Substitutions in a nanobody against a bacterial DUF5675 protein

The target was a bacterial DUF5675 domain-containing protein, possibly a single domain of it: MNFIRVIIARRYEIHQTPGSLYVFDHDRAIANVKTLELPWLNNIRRESCIPPGTYDCERFDHPRMGQCWLLNDVPDRSEIMIHAGNFASGKKVDIEGCIMPGLRFIDINLDGNLDVADSVKAMNILRAILPDKFKLTIL

The starting design was a nanobody of 117 residues: QVQLQESGGGLVQPGGSLRLSCAASGSTFSMEANGWYRQAPGKQRELVAAIFSDGAPFYADSVKGRFTISRDNAKNTVYLQMNSLKPEDTAVYYCTALVRGPRVGYWGQGTQVTVSS

The two are predicted to dock like this:
């Protein structure tokens, strides 16, 4: 039985959606990382973050990015993953609706929007503690 | 749709207690999760506590041991018991609800909590 629960608490901004991801073992927090997603634009493919709600996540070994987690049954979307990346707005966008973890927010490319830093390090933290399958609740 | 109304805010001295309530009205959708966020002046809105449909709670580190979230499903009401209040807890507190099925989040209008000596 899987007692891991993962929560993302979002902050909806005009051009991006930063957030905090918490990992709980039962009711005890065991990790916290930052997340960055696209802005909420009514679930428009390739432009919007995905709807809030609870998703089943499963391990996915991406040919280029390595171990990621695929979100199942996202309304009207496909291949929504938790994977490494830095940018969700401004001069550069690395994602088309995926969730990018990081350790801190910073304006890496000096475009006035927040980016996430240390995304690979954040992924490695998650890889060390998350099971192959877990539930993710996005608030 | 669903409407959320917070109540129970106010002015309180450090060390005091308040109980916030968040009443849901409108549609009778099942709640997947309920939460409380707060926003202090000049700060970003932050998650304070949440409770899931199975009754599991979680708390931000800054409020652990002092705040308790609970839900009365019969009344469609979520509570935040805030004990041992500190000036740092001064903020507008917003309740949120994530409704199962349509995957829609709702927010209340907020209630002011001021902790001042």
């Amino acid at each position: 039985m899987n007692f891991i629960r993962v929560i993302i608490a979002r902050r909806y901004e005009i051009h991006q959606t930063p957030g905090s991801l918490y990992v709980f073992d039962h009711d005890r927090a065991i990790a916290n990382v930052k997340t960055l997603e696209l802005p909420w634009l009514n679930n428009i493919r390739r432009e919007s973050c995905i709807p809030p709600g609870t998703y089943d996540c499963e391990r996915f070994d991406h040919p280029r990015m390595g171990q990621c987690w695929l979100l199942n049954d996202v309304p009207d979307r496909s291949e929504i993953m938790i994977h490494a990346g830095n940018f969700a707005s401004g001069k550069k966008v690395d994602i088309e609706g995926c969730i990018m973890p990081g350790l801190r927010f910073i304006d890496i490319n000096l475009d006035g929007n927040l980016d996430v830093a240390d995304s690979v390090k954040a992924m490695n933290i998650l890889r060390a503690i998350l099971p192959d399958k877990f539930k993710l609740t996005i608030l | 749709q669903v409407q959320l109304q917070e109540s129970g805010g106010g002015l309180v001295q450090p060390g005091g207690s308040l109980r916030l309530s968040c009443a849901a009205s409108g549609s009778t959708f099942s709640m997947e999760a309920n939460g409380w966020y707060r926003q202090a002046p000049g700060k970003q809105r932050e998650l304070v506590a949440a409770i899931f449909s199975d009754g599991a709670p979680f708390y931000a580190d800054s409020v652990k041991g002092r705040f308790t979230i609970s839900r009365d499903n019969a009344k469609n009401t979520v509570y935040l018991q805030m004990n041992s209040l500190k000036p740092e807890d001064t903020a507008v507190y917003y309740c949120t609800a994530l409704v199962r099925g349509p995957r829609v989040g709702y927010w209340g209008q907020g209630t002011q909590v001021t902790v001042s000596s």

The structures and binding effects described here, however plausible, were computed and not measured. Numbering runs sequentially along each chain and follows no antibody scheme.

The nanobody began against a surface of strands and neighbouring loops. In CDR2, Phe52 lay against target Arg5, Ile7 and Thr137, Phe58 covered target Ile7 and Phe24, and Asp54 formed a salt bridge with target Arg5. Glu32 in CDR1 hydrogen-bonded to target Thr54. In CDR3, Leu98 met target Pro52 and Gly53, while Arg103 rested against target Pro51 and Tyr55. From the framework, Tyr37 and Leu47 touched target Ala9, and Gln44 reached target Arg11.

1. Predicted affinity for the p.Glu32Leu variant fell sharply from that of the starting design. The CDR1 glutamate had hydrogen-bonded to target Thr54, including its backbone, and with leucine the nanobody could not be placed reliably. A hydrocarbon side chain cannot accept those bonds, which probably explained the loss.

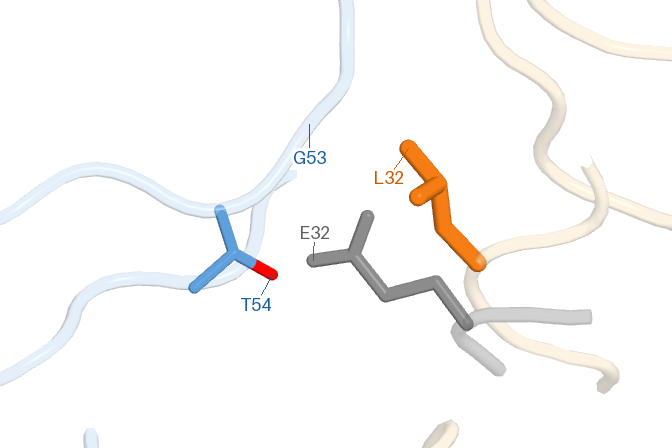
Binder p.Glu32Leu is shown with the old side chain in gray, the new one in orange, and target Gly53 and Thr54 in blue. Throughout, dashed lines are the polar contacts of just the one model drawn; some don't hold up in repeat predictions, and the text doesn't count them.

2. With p.Pro102Glu, modelled binding remained about level with the best design so far. Neither residue at this CDR3 position made lasting contact with the target, so the new charge apparently found no partner. Binder Leu98 picked up target Leu139, but the substitution was not kept.

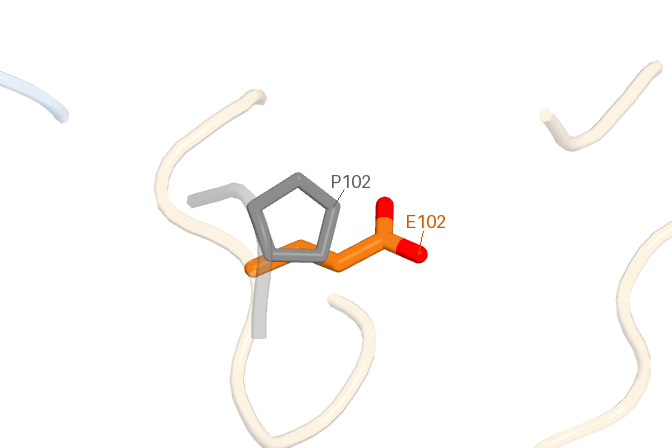
Binder p.Pro102Glu is shown with no target residue near enough to draw.

3. Per the model, p.Phe58Pro probably left recognition of the target intact. Proline kept the CDR2 contact with target Phe24 but lost Ile7. Meanwhile, binder Leu47 traded target Ala9 for Tyr22 and Phe24, and binder Tyr37 reached target Leu139, perhaps compensating for the missing ring. Phe58 was retained.

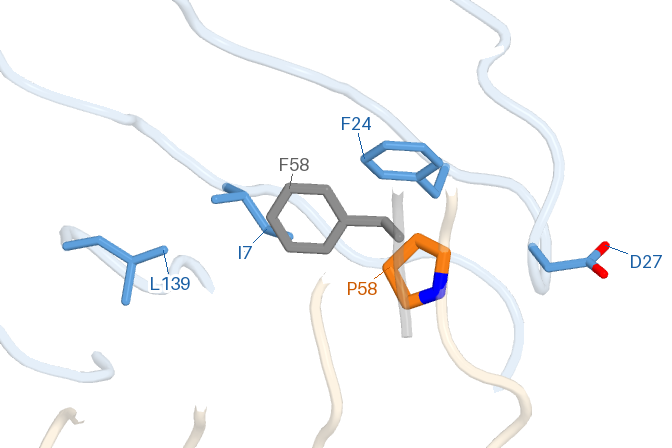
Binder p.Phe58Pro appears with target Ile7, Phe24, Asp27 and Leu139.

4. Due to p.Arg103Gly, the predicted interaction was undermined. The CDR3 arginine had lain against target Pro51 and Tyr55, whereas the variant had no dependable placement. Glycine offers no side chain to cover these rings and may also have loosened the loop.

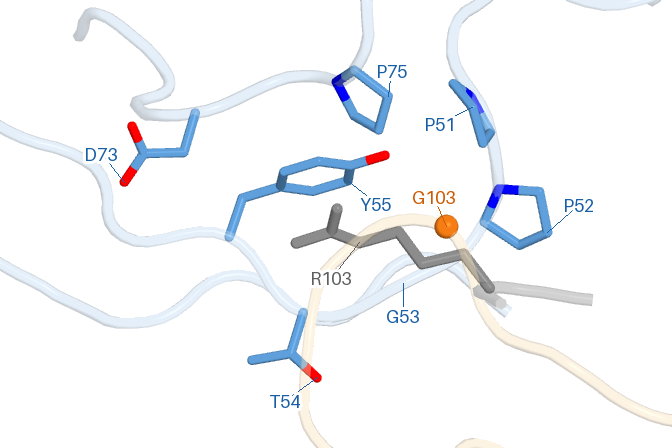
Binder p.Arg103Gly appears near target Pro51, Tyr55 and Pro75.

5. With p.Phe58Ser, computed binding went down. The ring that had covered target Ile7 and Phe24 was gone, and the binding geometry became uncertain. Since proline had been tolerated, the likely problem was a small polar group on a nonpolar patch.

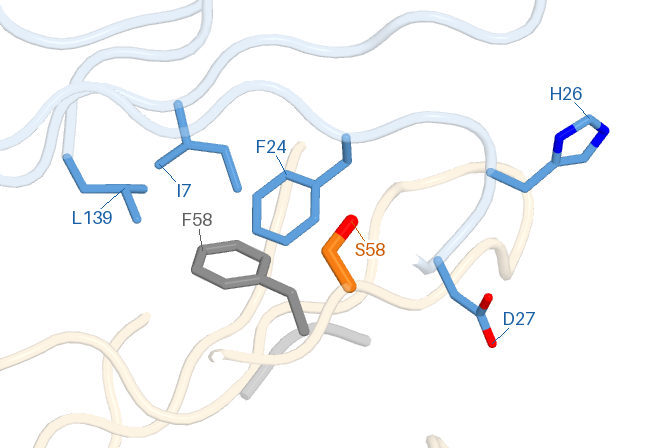
Binder p.Phe58Ser is drawn with target Ile7, Phe24 and His26.

6. The model reported greatly impaired binding for p.Arg103Gln. No trustworthy complex emerged. Glutamine can form hydrogen bonds but is shorter and neutral, suggesting that the site beside target Pro51 and Tyr55 needed arginine's reach or its flat, charged tip.

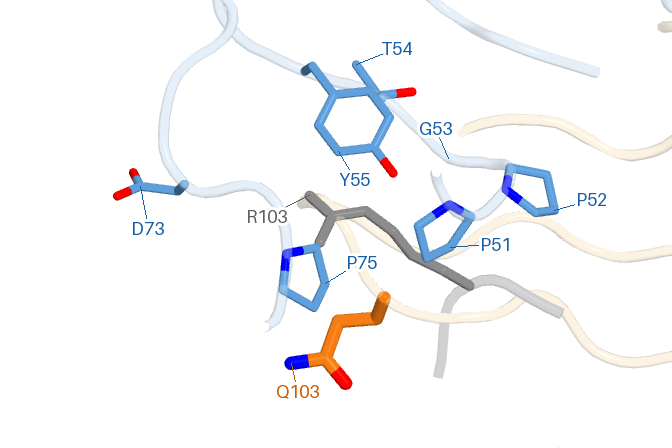
Binder p.Arg103Gln is drawn with target Pro51, Tyr55 and Asp73.

7. Predicted affinity for the p.Phe52Asn variant dropped steeply. The CDR2 ring had spanned target Arg5, Ile7 and Thr137, and without it the nanobody's position was unresolved. A small polar amide was presumably a poor cover for that surface. The starting design remained the best design so far.

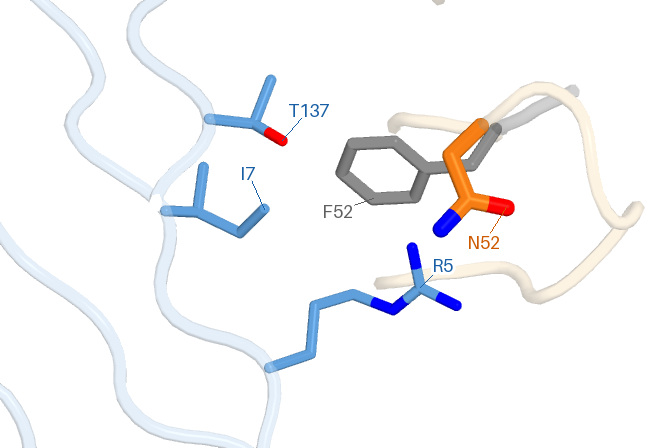
Binder p.Phe52Asn is overlaid on the earlier design's pose, beside target Arg5, Ile7 and Thr137.

8. With p.Glu32Asp and p.Tyr59Lys together, modelled binding improved. The shorter aspartate preserved the hydrogen bonds to target Thr54 while giving up glutamate's packing there. Position 59 in CDR2 had no stable contact before or after. Elsewhere, binder Pro57 met target Asp27, binder Leu98 reached target Leu139, and binder Arg103 hydrogen-bonded to the backbone of target Pro52. Neither substitution could be credited alone, and both were carried forward.

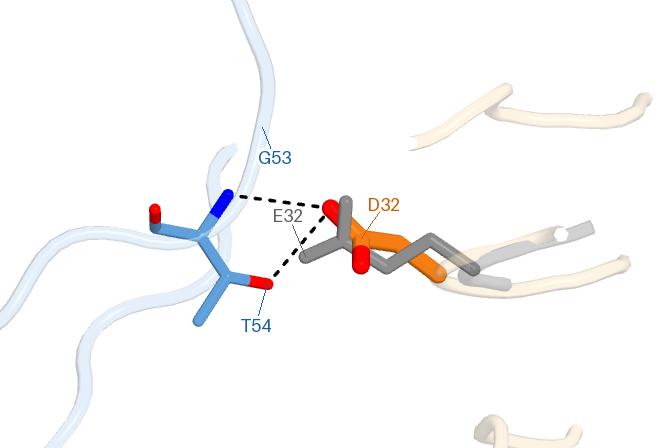
Binder p.Glu32Asp appears beside target Gly53 and Thr54.

9. Per the model, p.Pro57Lys probably enhanced recognition of the target. The CDR2 proline had rested against target Asp27, whereas lysine only grazed Phe24, His26 and Asp27. However, binder Lys59 now formed a salt bridge with that aspartate, so the benefit may have been indirect, perhaps through a freer backbone. The substitution was kept.

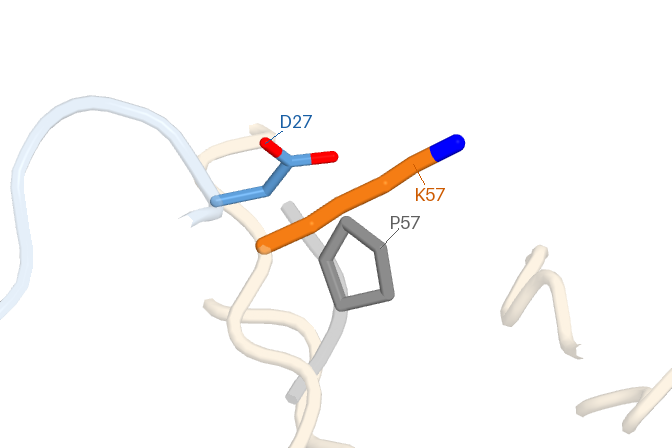
Binder p.Pro57Lys appears beside target Asp27.

10. Due to p.Phe52Tyr, the predicted interaction was severely weakened. Phenylalanine had been nestled among target Arg5, Ile7, Phe24 and Thr137, and the variant could not be positioned with confidence. The contacts did not reveal why an added hydroxyl cost so much.

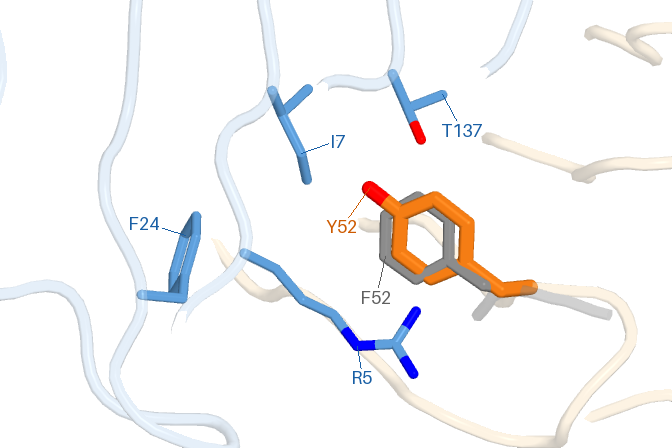
Binder p.Phe52Tyr is shown among target Arg5, Ile7, Phe24 and Thr137.

11. With p.Phe52Gln and p.Asp54Trp, computed binding went far down. The pair removed both the ring over target Ile7 and the charge paired with target Arg5, leaving no reliable arrangement. Either loss, or tryptophan's bulk, could have been responsible.

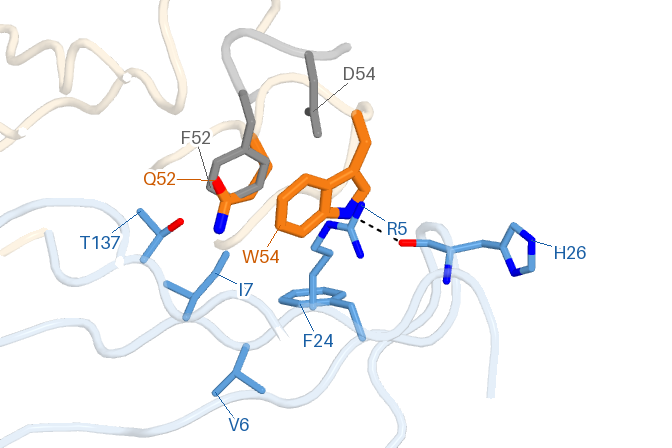
Binder p.Phe52Gln and p.Asp54Trp are shown near target Arg5, Ile7, Phe24 and Thr137.

12. The model returned much poorer binding for p.Phe52Asn with p.Arg103Lys. Binder Arg103 had by now been hydrogen-bonding to target Tyr55 and the Pro52 backbone, but the variant gave no credible complex. Because asparagine at 52 had already been damaging alone, lysine's share could not be judged.

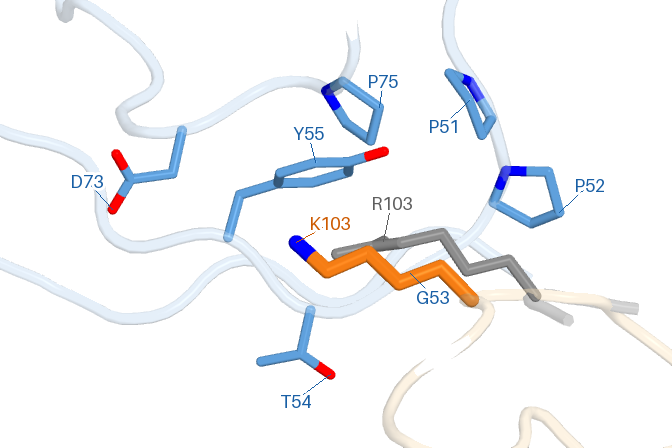
Binder p.Arg103Lys is shown near target Pro51, Pro52, Tyr55 and Pro75.

13. Predicted affinity for the p.Gly105Leu variant went up. Glycine at this CDR3 position had made no persistent contact, while leucine settled against target Leu139. Bringing these nonpolar side chains together probably buried more hydrophobic surface without sacrificing existing contacts. This became the best design so far.

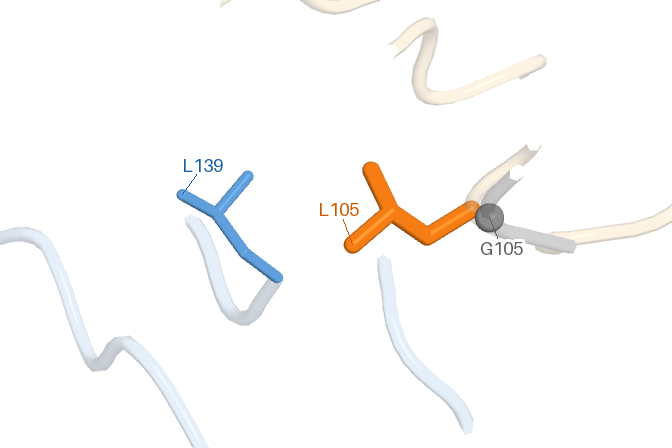
Binder p.Gly105Leu is drawn beside target Leu139.

14. With p.Arg103Tyr, modelled binding deteriorated greatly. Tyrosine still touched target Pro51 and Pro75, but lost the packing against Tyr55 and the hydrogen bonds to Tyr55 and the Pro52 backbone. New contacts from binder Tyr37, Leu47 and Phe58 evidently did not compensate, suggesting that bulk alone was insufficient here.

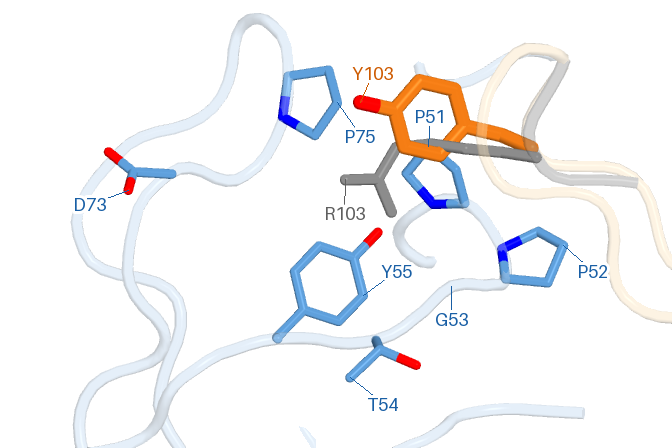
Binder p.Arg103Tyr appears with target Pro51, Pro52, Tyr55 and Pro75.

15. Per the model, p.Phe52Tyr, now in the design carrying Leu105, probably left recognition about the same. Tyrosine preserved the contacts with target Arg5, Ile7, Phe24 and Thr137 and added a hydrogen bond to Thr137, but was not kept. The contrast with variant 10 may have reflected the changed background or uncertainty in the prediction.

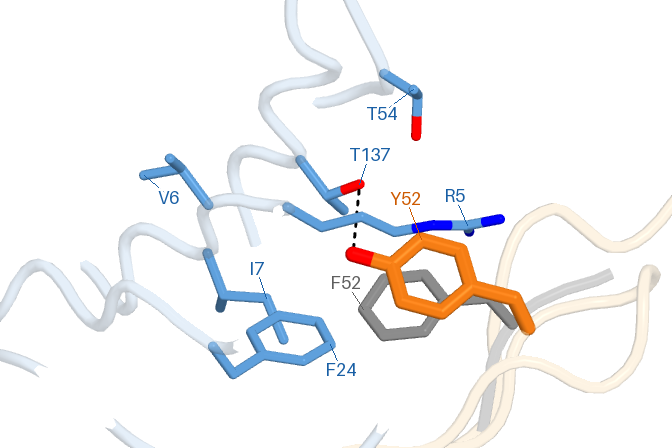
Binder p.Phe52Tyr appears with target Arg5, Val6, Ile7, Phe24 and Thr137.

16. Due to p.Asp54Leu and p.Arg103Lys, the predicted interaction was badly undermined. Leucine touched target Arg5 but could not form the salt bridge. Lysine bonded to the backbone of target Thr54, in place of arginine's bonds to Pro52 and Tyr55. The nanobody shifted, its Asp32 losing the Thr54 backbone and its Gln44 losing target Arg11. New nonpolar contacts from CDR2 apparently could not offset this, and the two substitutions' effects were inseparable.

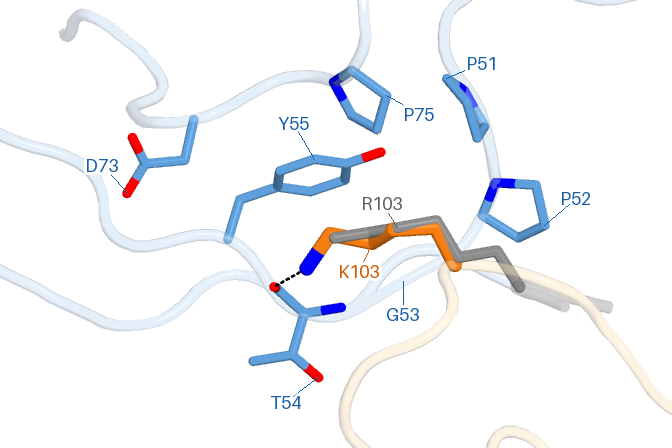
Binder p.Arg103Lys is drawn with target Pro52, Thr54, Tyr55 and Pro75.

17. With p.Asp32Glu and p.Phe58Val, computed binding declined. Glutamate still hydrogen-bonded to target Thr54, though not to its backbone. Valine held target Phe24 but lost Ile7 and Tyr22, and binder Gln44 and Leu47 also shed contacts. Either the longer acid or the smaller hydrophobe might have loosened the fit.

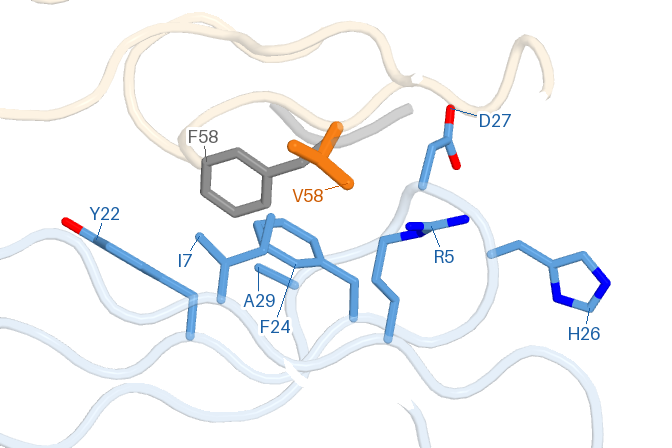
Binder p.Phe58Val is drawn with target Ile7, Tyr22 and Phe24.

18. The model gave essentially unaltered binding for p.Thr28Ile with p.Phe52Tyr. Position 28 in CDR1 did not consistently engage the target with either residue. Tyrosine again kept the ring's contacts and bonded to target Thr137, a gain perhaps cancelled by the cost of taking its hydroxyl out of water. Neither substitution was kept.

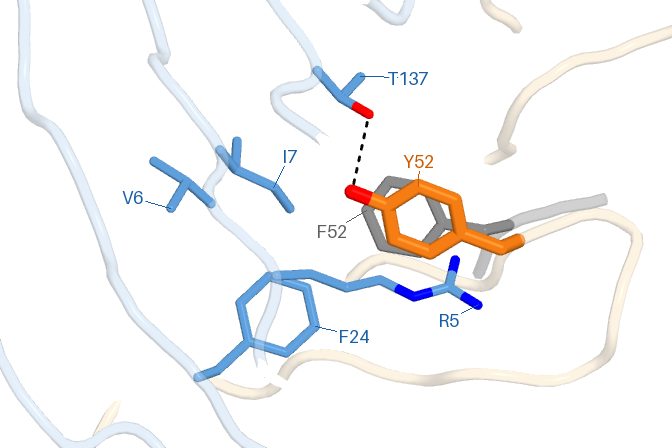
Binder p.Phe52Tyr is shown beside target Arg5, Ile7, Phe24 and Thr137.

The best design overall was variant 13, which carried p.Glu32Asp, p.Pro57Lys, p.Tyr59Lys and p.Gly105Leu. Its interface was confidently modelled, and its predicted binding was far better than at the start.

Its sequence was: QVQLQESGGGLVQPGGSLRLSCAASGSTFSMDANGWYRQAPGKQRELVAAIFSDGAKFKADSVKGRFTISRDNAKNTVYLQMNSLKPEDTAVYYCTALVRGPRVLYWGQGTQVTVSS

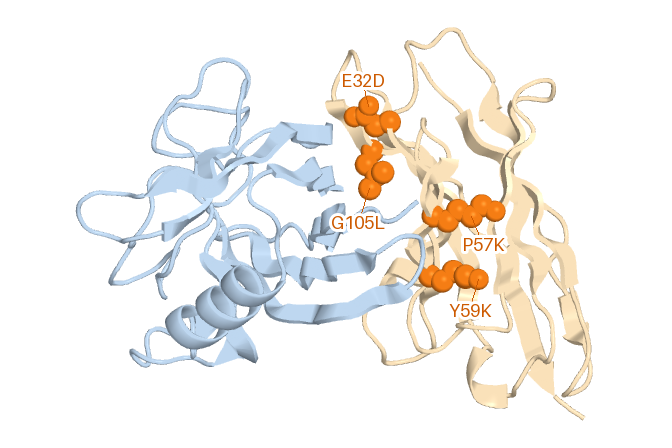
The whole final complex shows the target in pale blue and the binder in pale orange, with side chains that differ from the start as orange spheres.

The predictions favored a binder with a nonpolar centre and well-placed polar anchors. The centre called for an aromatic ring at binder position 52, most dependably phenylalanine, and a nonpolar residue such as Phe58 over target Ile7 and Phe24. Leucine at 105 extended the coverage, joining binder Leu47 and Leu98 around target Leu139.

The favored anchors were arginine at 103 for target Pro52 and Tyr55, and a carboxylate at 32 for target Thr54. The best design also paired binder Asp54 with target Arg5, binder Lys59 with target Asp27, and binder Gln44 with target Arg11, although none of these binder positions was varied alone. Next to Lys59, lysine was preferred over proline at 57.

The predictions argued against replacing binder Arg103, putting leucine at 32, or placing small polar residues at 52 or 58. They also suggested that extra packing elsewhere was a poor trade for a lost anchor.